# Interface mutations in a minibinder against tRNA 2-thiouridine synthesizing protein C

The target was tRNA 2-thiouridine synthesizing protein C from Simiduia.

Target sequence: MQPITTPKKLLFIFTHAGTTDLRAKEGLDALLAAAAFEQSISVVFMGDGVWTLHSPSNPGALGLPAINKQLPALSLYGIDKLYAISTDISQRHISCALENLCLIDDQQLTALIREASQVLRF

Starting minibinder: GPPPNIIDFSNPEAYNFAPPILDDDKLPPGKELYQFVIQGHFALLSTDDKIKFLEKTLEYYLNDDELSDEQKKIAKEKFEKIIDIFKARRQ

Co-folded model of the target and the binder:
């Protein structure tokens, strides 16, 4: 089955928390639009971007926007290569419910960047 | 291979290129449509213009004689799912 466009390896990197920075929202929008074009997509959360993954036990405690509720649906749009930097997760005590999240280190991040034809950092 | 092209939206210079004008008479040709997303132009659109872009892109692909009926069916399914997400945000 041939794709509509020539496939490229895209890497989306989220470095800002989705609750306080419009860049994370615009990044999610760009990610969703890219999925419509049948691109090979990988997503990395690092730094303060890992807060977007946090699923608090008390839903009202952090006042988080609906962005974290959209993350489980990403696989329905063909986005299932999700990564986060392990030390950023542990240092912030992030509680993430996503079953398909793969924790990586800096060497693995470097490999993802090296393999990507286009990187978008938010 | 060549080094990746990195677009960093935390750098204000990433916003220096103008998005294409989305009027009723203009839509970027075929393969250039995904460049509009990858280069950041899509991210800068209003919600209404994001919907307009996606709907016009789908119309372009459904009228593309070089796409098979199966490719058009797949495009319709994917684009409509994504369009519905943005339409829900207008509530």
């Amino acid at each position: 089955m041939q794709p509509i466009t020539t496939p490229k390896k895209l890497l989306f990197i989220f470095t800002h928390a989705g609750t306080t920075d419009l860049r994370a929202k615009e990044g999610l929008d760009a990610l969703l639009a890219a999925a419509a074009f049948e691109q090979s997509i990988s997503v990395v959360f690092m730094g303060d971007g890992v807060w977007t993954l946090h699923s608090p036990s008390n839903p009202g405690a952090l006042g988080l926007p609906a962005i974290n509720k959209q993350l489980p649906a990403l696989s329905l749009y063909g986005i299932d290569k999700l990564y986060a930097i392990s030390t950023d997760i542990s240092q912030r005590h992030i509680s993430c419910a996503l079953e398909n999240l793969c924790l990586i280190d800096d060497q693995q991040l470097t490999a993802l960047i090296r393999e990507a034809s286009q990187v978008l950092r938010f | 291979g060549p080094p990746p092209n990195i677009i960093d939206f935390s750098n204000p210079e990433a916003y220096n290129f103008a998005p294409p004008i989305l009027d009723d008479d203009k839509l970027p040709p075929g393969k250039e449509l995904y460049q509009f997303v990858i280069q950041g132009h899509f991210a800068l659109l209003s919600t209404d213009d994001k919907i307009k872009f996606l709907e016009k892109t789908l119309e372009y692909y459904l009228n593309d004689d070089e796409l098979s009926d199966e490719q058009k069916k797949i495009a319709k399914e994917k684009f409509e799912k994504i369009i519905d997400i943005f339409k829900a945000r207008r509530q």

Nothing was measured in the laboratory: all structures and mutational effects were computed.

## The binder's strand and helical face

In the first round, the S10T variant was predicted to bind about as well as the starting design, which was kept. Binder S10, in the loop after the strand, had only grazed target H16, R23 and R121. Threonine, larger by a methyl group, rested against target H16, R121 and F122 and made a backbone hydrogen bond to R23, without evident benefit.

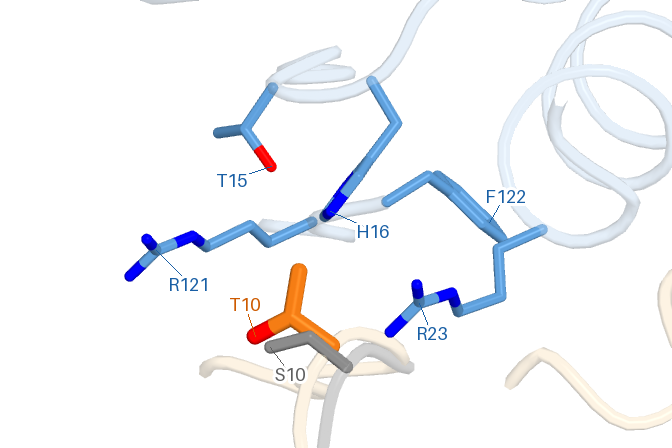
S10T near target H16, R23, R121 and F122, with the old side chain gray, the new one orange and target residues blue. Throughout, dashed lines are the polar contacts of just the one model drawn; the discussion ignores those that don't recur across predictions.

F53L, in the binder's second helix, registered essentially no change in predicted affinity and was not adopted. Neither phenylalanine nor leucine made a lasting contact with the target, which probably explained why the ring was dispensable.

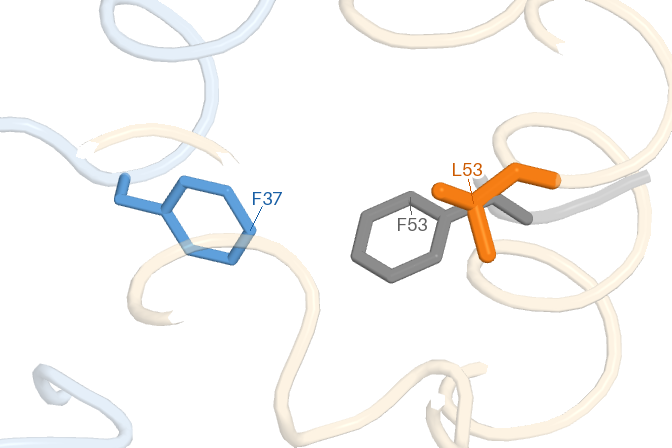
F53L shown with target F37.

Introducing F79D into the third helix left modelled binding steady, and the starting design stood. The phenylalanine had lain against target A36 and F37, whereas aspartate reached only A36. A charge would ordinarily suit this nonpolar patch poorly, but new contacts elsewhere, including binder L54 against target A33, may have compensated.

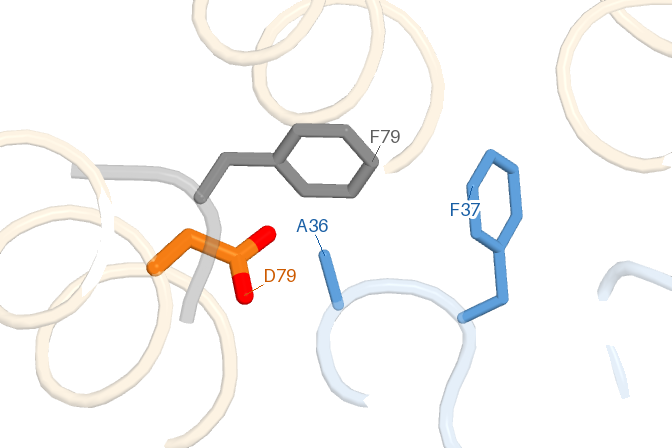
F79D beside target A36 and F37.

With Q35E, in the first helix, predicted affinity was retained, and the mutation was set aside. The glutamine had scarcely reached target K8, while glutamate formed a salt bridge with it. Binder D8 meanwhile lost its salt bridge to target R121, so one ion pair may simply have replaced another.

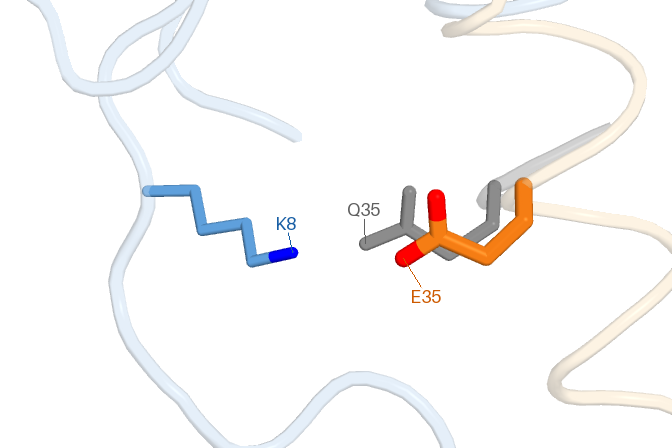
Q35E beside target K8.

I6K, in the strand, amounted to a neutral change in predicted binding and was not kept. Isoleucine had packed against target V119, but lysine found no stable partner. The binder shifted, and its N5 lost backbone hydrogen bonds to target Q118 and V119. New contacts, from binder I7 to target I113 and binder Y34 to target Q39, possibly offset these losses.

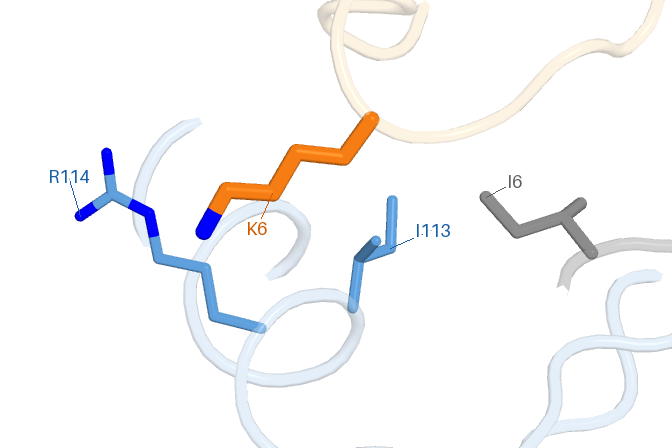
I6K near target I113 and R114, with the old binder laid onto the new pose.

## Contacts at target F122 and F37

F9M yielded a binder predicted to grip the target more firmly, and it became the best design so far. In the loop after the strand, methionine preserved the phenylalanine's backbone hydrogen bond with target R121 and its packing against F122, but gave up target L120. Binder S10 gained a backbone hydrogen bond with target R121, and binder F42 reached target A30. The more flexible side chain may have let the loop settle against the target's terminal strand.

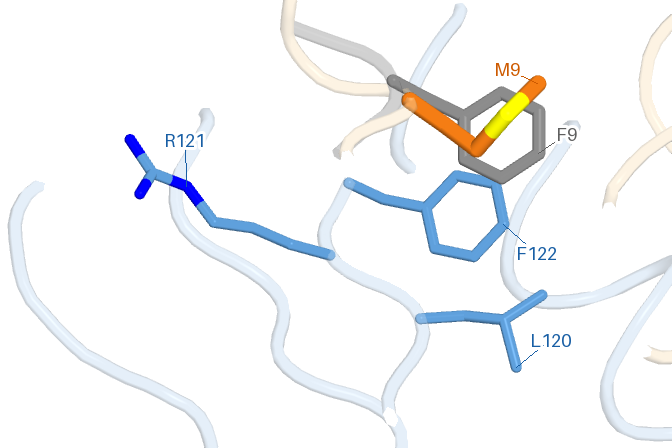
F9M beside target L120, R121 and F122.

The T57G variant was expected to bind more tightly than the best design so far, and the mutation was carried forward with F9M. Threonine in the second helix had pressed against target F37, which glycine hardly touched, while binder L54 gained contact with target A33 and binder I82 with target A36. Glycine usually destabilizes helices, but removing the side chain here perhaps allowed its neighbours a closer approach.

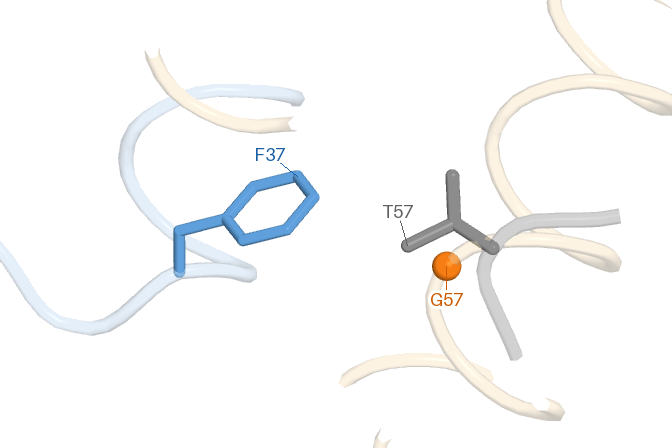
T57G beside target F37.

## The target helix around D29 and A33

K50N, in the second helix, registered a large fall in predicted affinity and was discarded. The lysine had packed against target D29 and formed a salt bridge with it, despite the like charge of target K25 nearby. The variant could not be placed reliably on the target, so its contacts were unknown, but the loss of charge and reach was a plausible cause.

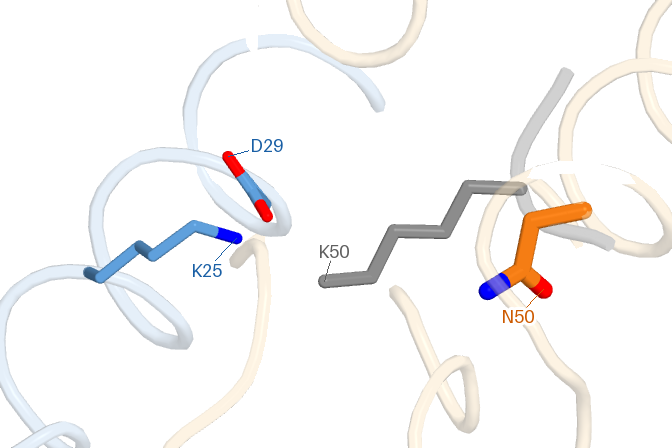
K50N near target K25 and D29, with the variant laid onto the earlier design's pose.

When F86L was introduced into the third helix, computed binding held steady, and the best design so far was unchanged. The ring had covered target D29 and L32, whereas leucine merely brushed D29. Binder I82 and I85 also lost some packing, and binder R89 gained contact with target K25. These contacts did not explain why the cost was negligible.

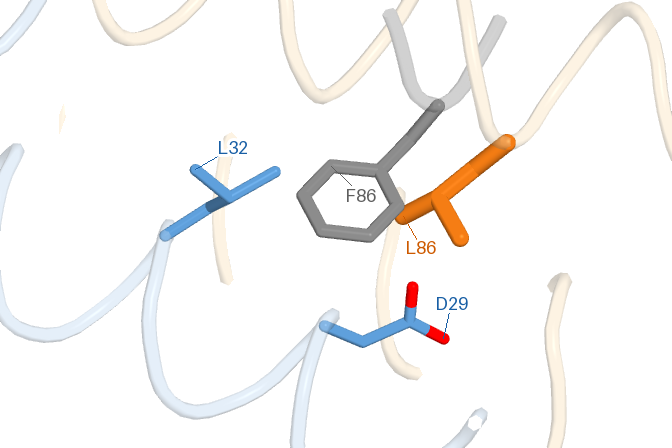
F86L beside target D29 and L32.

Predicted affinity was retained with I82L, one helical turn away, and this mutation was not taken up. Isoleucine had touched target L32, A36 and Y77, while leucine touched L32 and A33. This largely nonpolar surface appeared to accept either branching pattern.

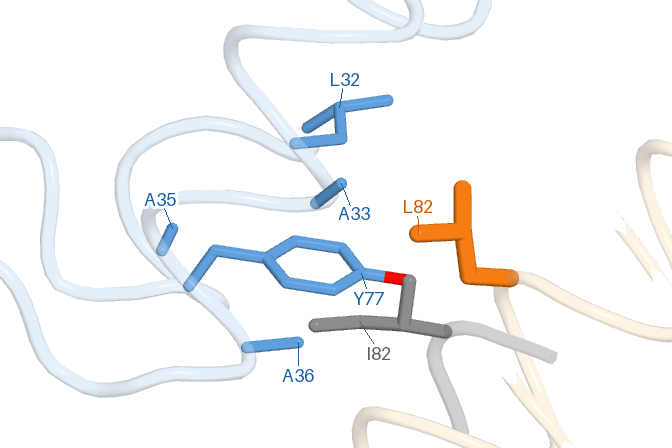
I82L among target L32, A33, A36 and Y77.

V37I, in the first helix, was on balance neutral in the prediction, so valine stayed. The longer side chain kept valine's contacts with target A33 and A34 and added target F37. Binder Y34 lost its own contact with that ring, suggesting that packing had mostly been redistributed.

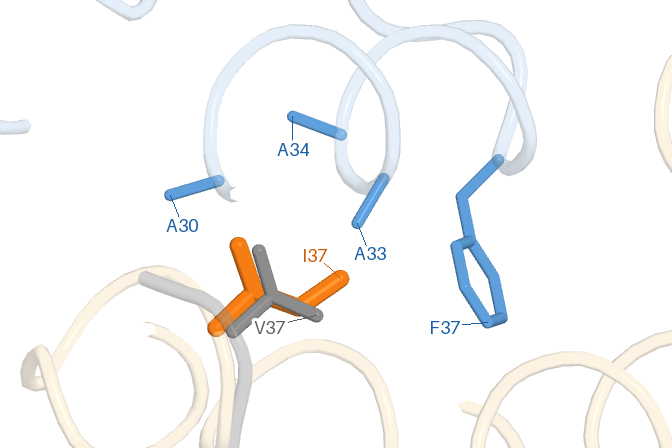
V37I among target A30, A33, A34 and F37.

K50V produced a binder expected to hold the target far less firmly than the best design so far, and it was rejected. No dependable arrangement of the complex emerged. Polar asparagine and nonpolar valine had now both failed to replace lysine, supporting the inference that its salt bridge to target D29 anchored the binder.

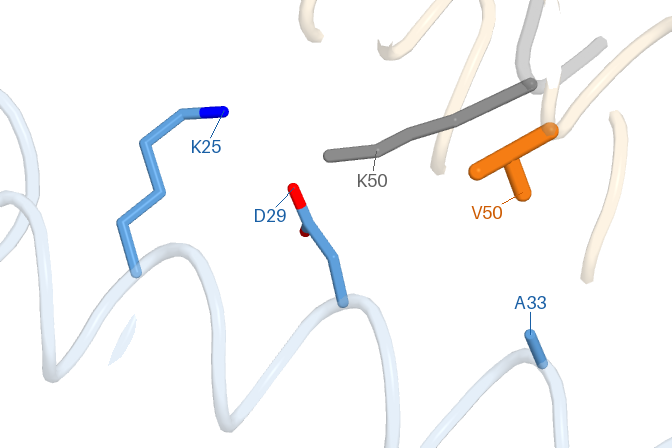
K50V shown with target K25, D29 and A33.

The Y61T variant was predicted to bind as well as the best design so far and was not carried forward. Tyrosine in the second helix had leaned on target F37, whereas the shorter threonine made no persistent contact. A new hydrogen bond from binder K78 to the backbone of target A35, and packing of binder I7 against target L120, may have made up the difference.

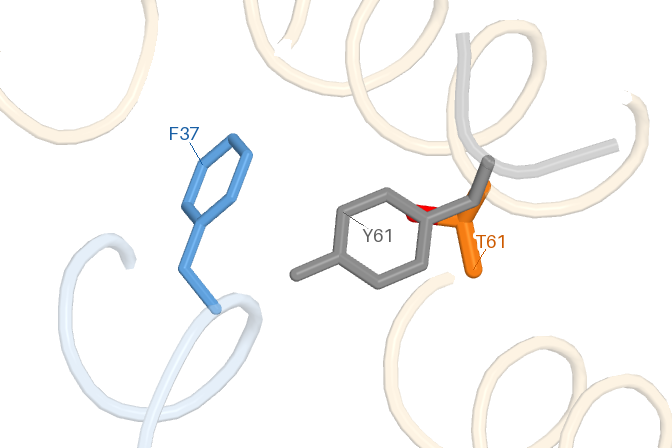
Y61T shown with target F37.

For A43I, in the loop between the first two helices, computed affinity was flat, and alanine was kept. Isoleucine preserved the contact with target E26 but exchanged target F122 for A30. Binder F42 lost its contact with A30, so the added bulk seemed only to take over a neighbour's role.

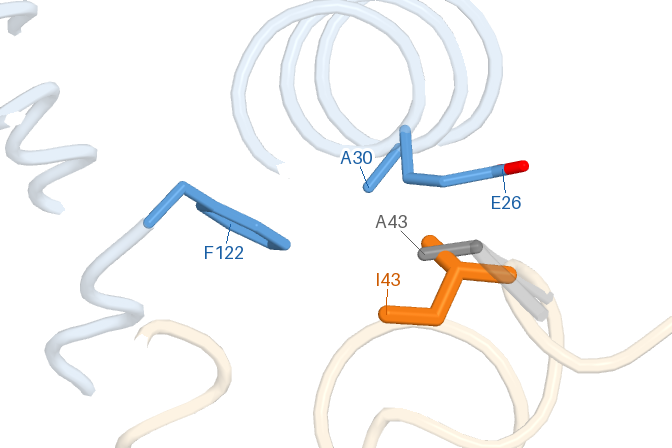
A43I near target E26, A30 and F122.

## The target's terminal segments

Introducing Y34Q into the first helix gave tighter predicted binding, and it joined F9M and T57G in the best design so far. Tyrosine had rested against target F37 and Q39. Glutamine instead packed against target T5 and Q39 and hydrogen-bonded to Q39 and the backbone of target T6. Its flexible amide probably suited these polar loop groups. Tyrosine had also bonded to Q39 in some neutral rounds, so the contacts at T5 and T6 were likelier contributors, along with new packing elsewhere, such as binder I7 against target Q118 and L120.

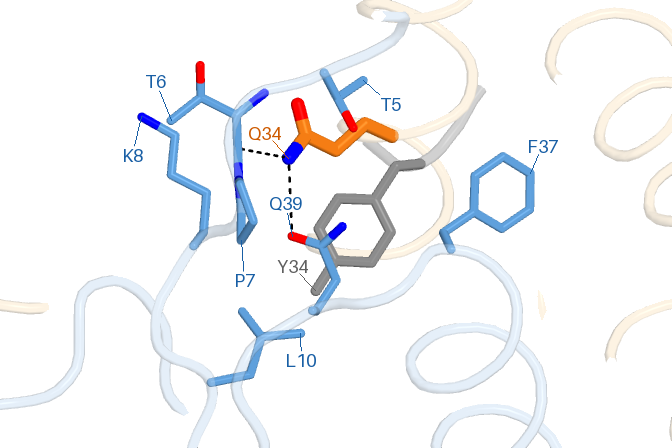
Y34Q among target T5, T6, F37 and Q39.

With N5Y, in the strand, modelled affinity stayed level with the best design so far, and asparagine was retained. Tyrosine lost the packing against target Q118 but preserved the backbone hydrogen bonds to Q118 and V119. This position therefore appeared to act mainly through its backbone.

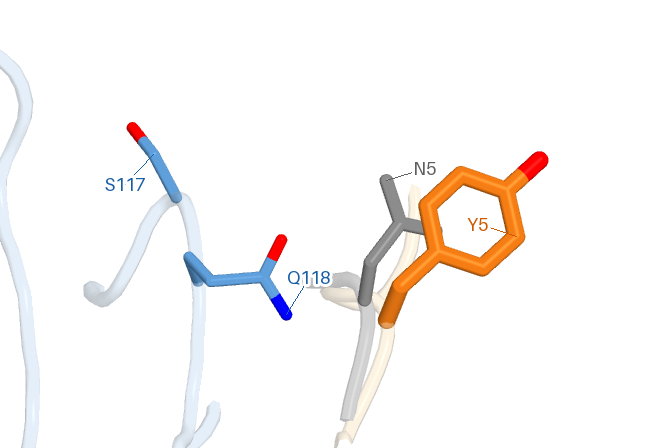
N5Y beside target S117 and Q118.

## The interface as a whole

The best design overall combined F9M, T57G and Y34Q, and was predicted to bind far better than the starting minibinder.

Final sequence: GPPPNIIDMSNPEAYNFAPPILDDDKLPPGKELQQFVIQGHFALLSTDDKIKFLEKGLEYYLNDDELSDEQKKIAKEKFEKIIDIFKARRQ

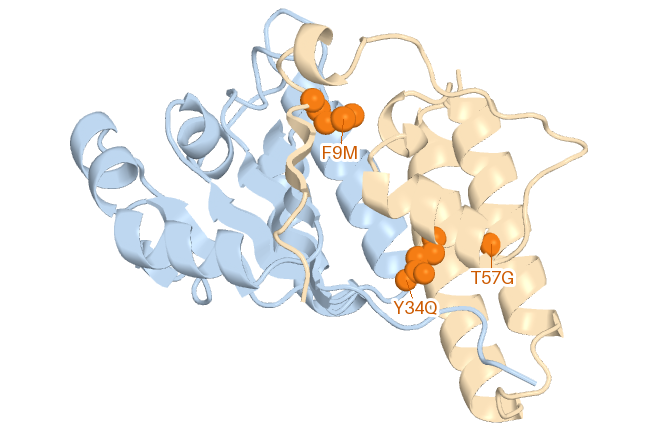
The final complex, with the target pale blue, the binder pale orange and the side chains changed by F9M, Y34Q and T57G as orange spheres.

The predictions favored a binder that paired its backbone with target V119 and R121 through positions 5, 7 and 9, and covered the target helix from L32 to F37 with nonpolar residues such as binder V37, F42 and I82. Within that arrangement they preferred flexible methionine to phenylalanine at position 9, hydrogen-bonding glutamine to tyrosine at position 34, and glycine to threonine at position 57, opposite target F37. Individual packing positions, including 61, 79, 82 and 86, tolerated the substitutions tried, while extra bulk at 37 or 43 and a new salt bridge at 35 brought no gain.

Above all, the predictions favored a long, positively charged side chain at binder position 50, where lysine faced target D29. Replacing it with a short, uncharged residue was the clearest change to avoid.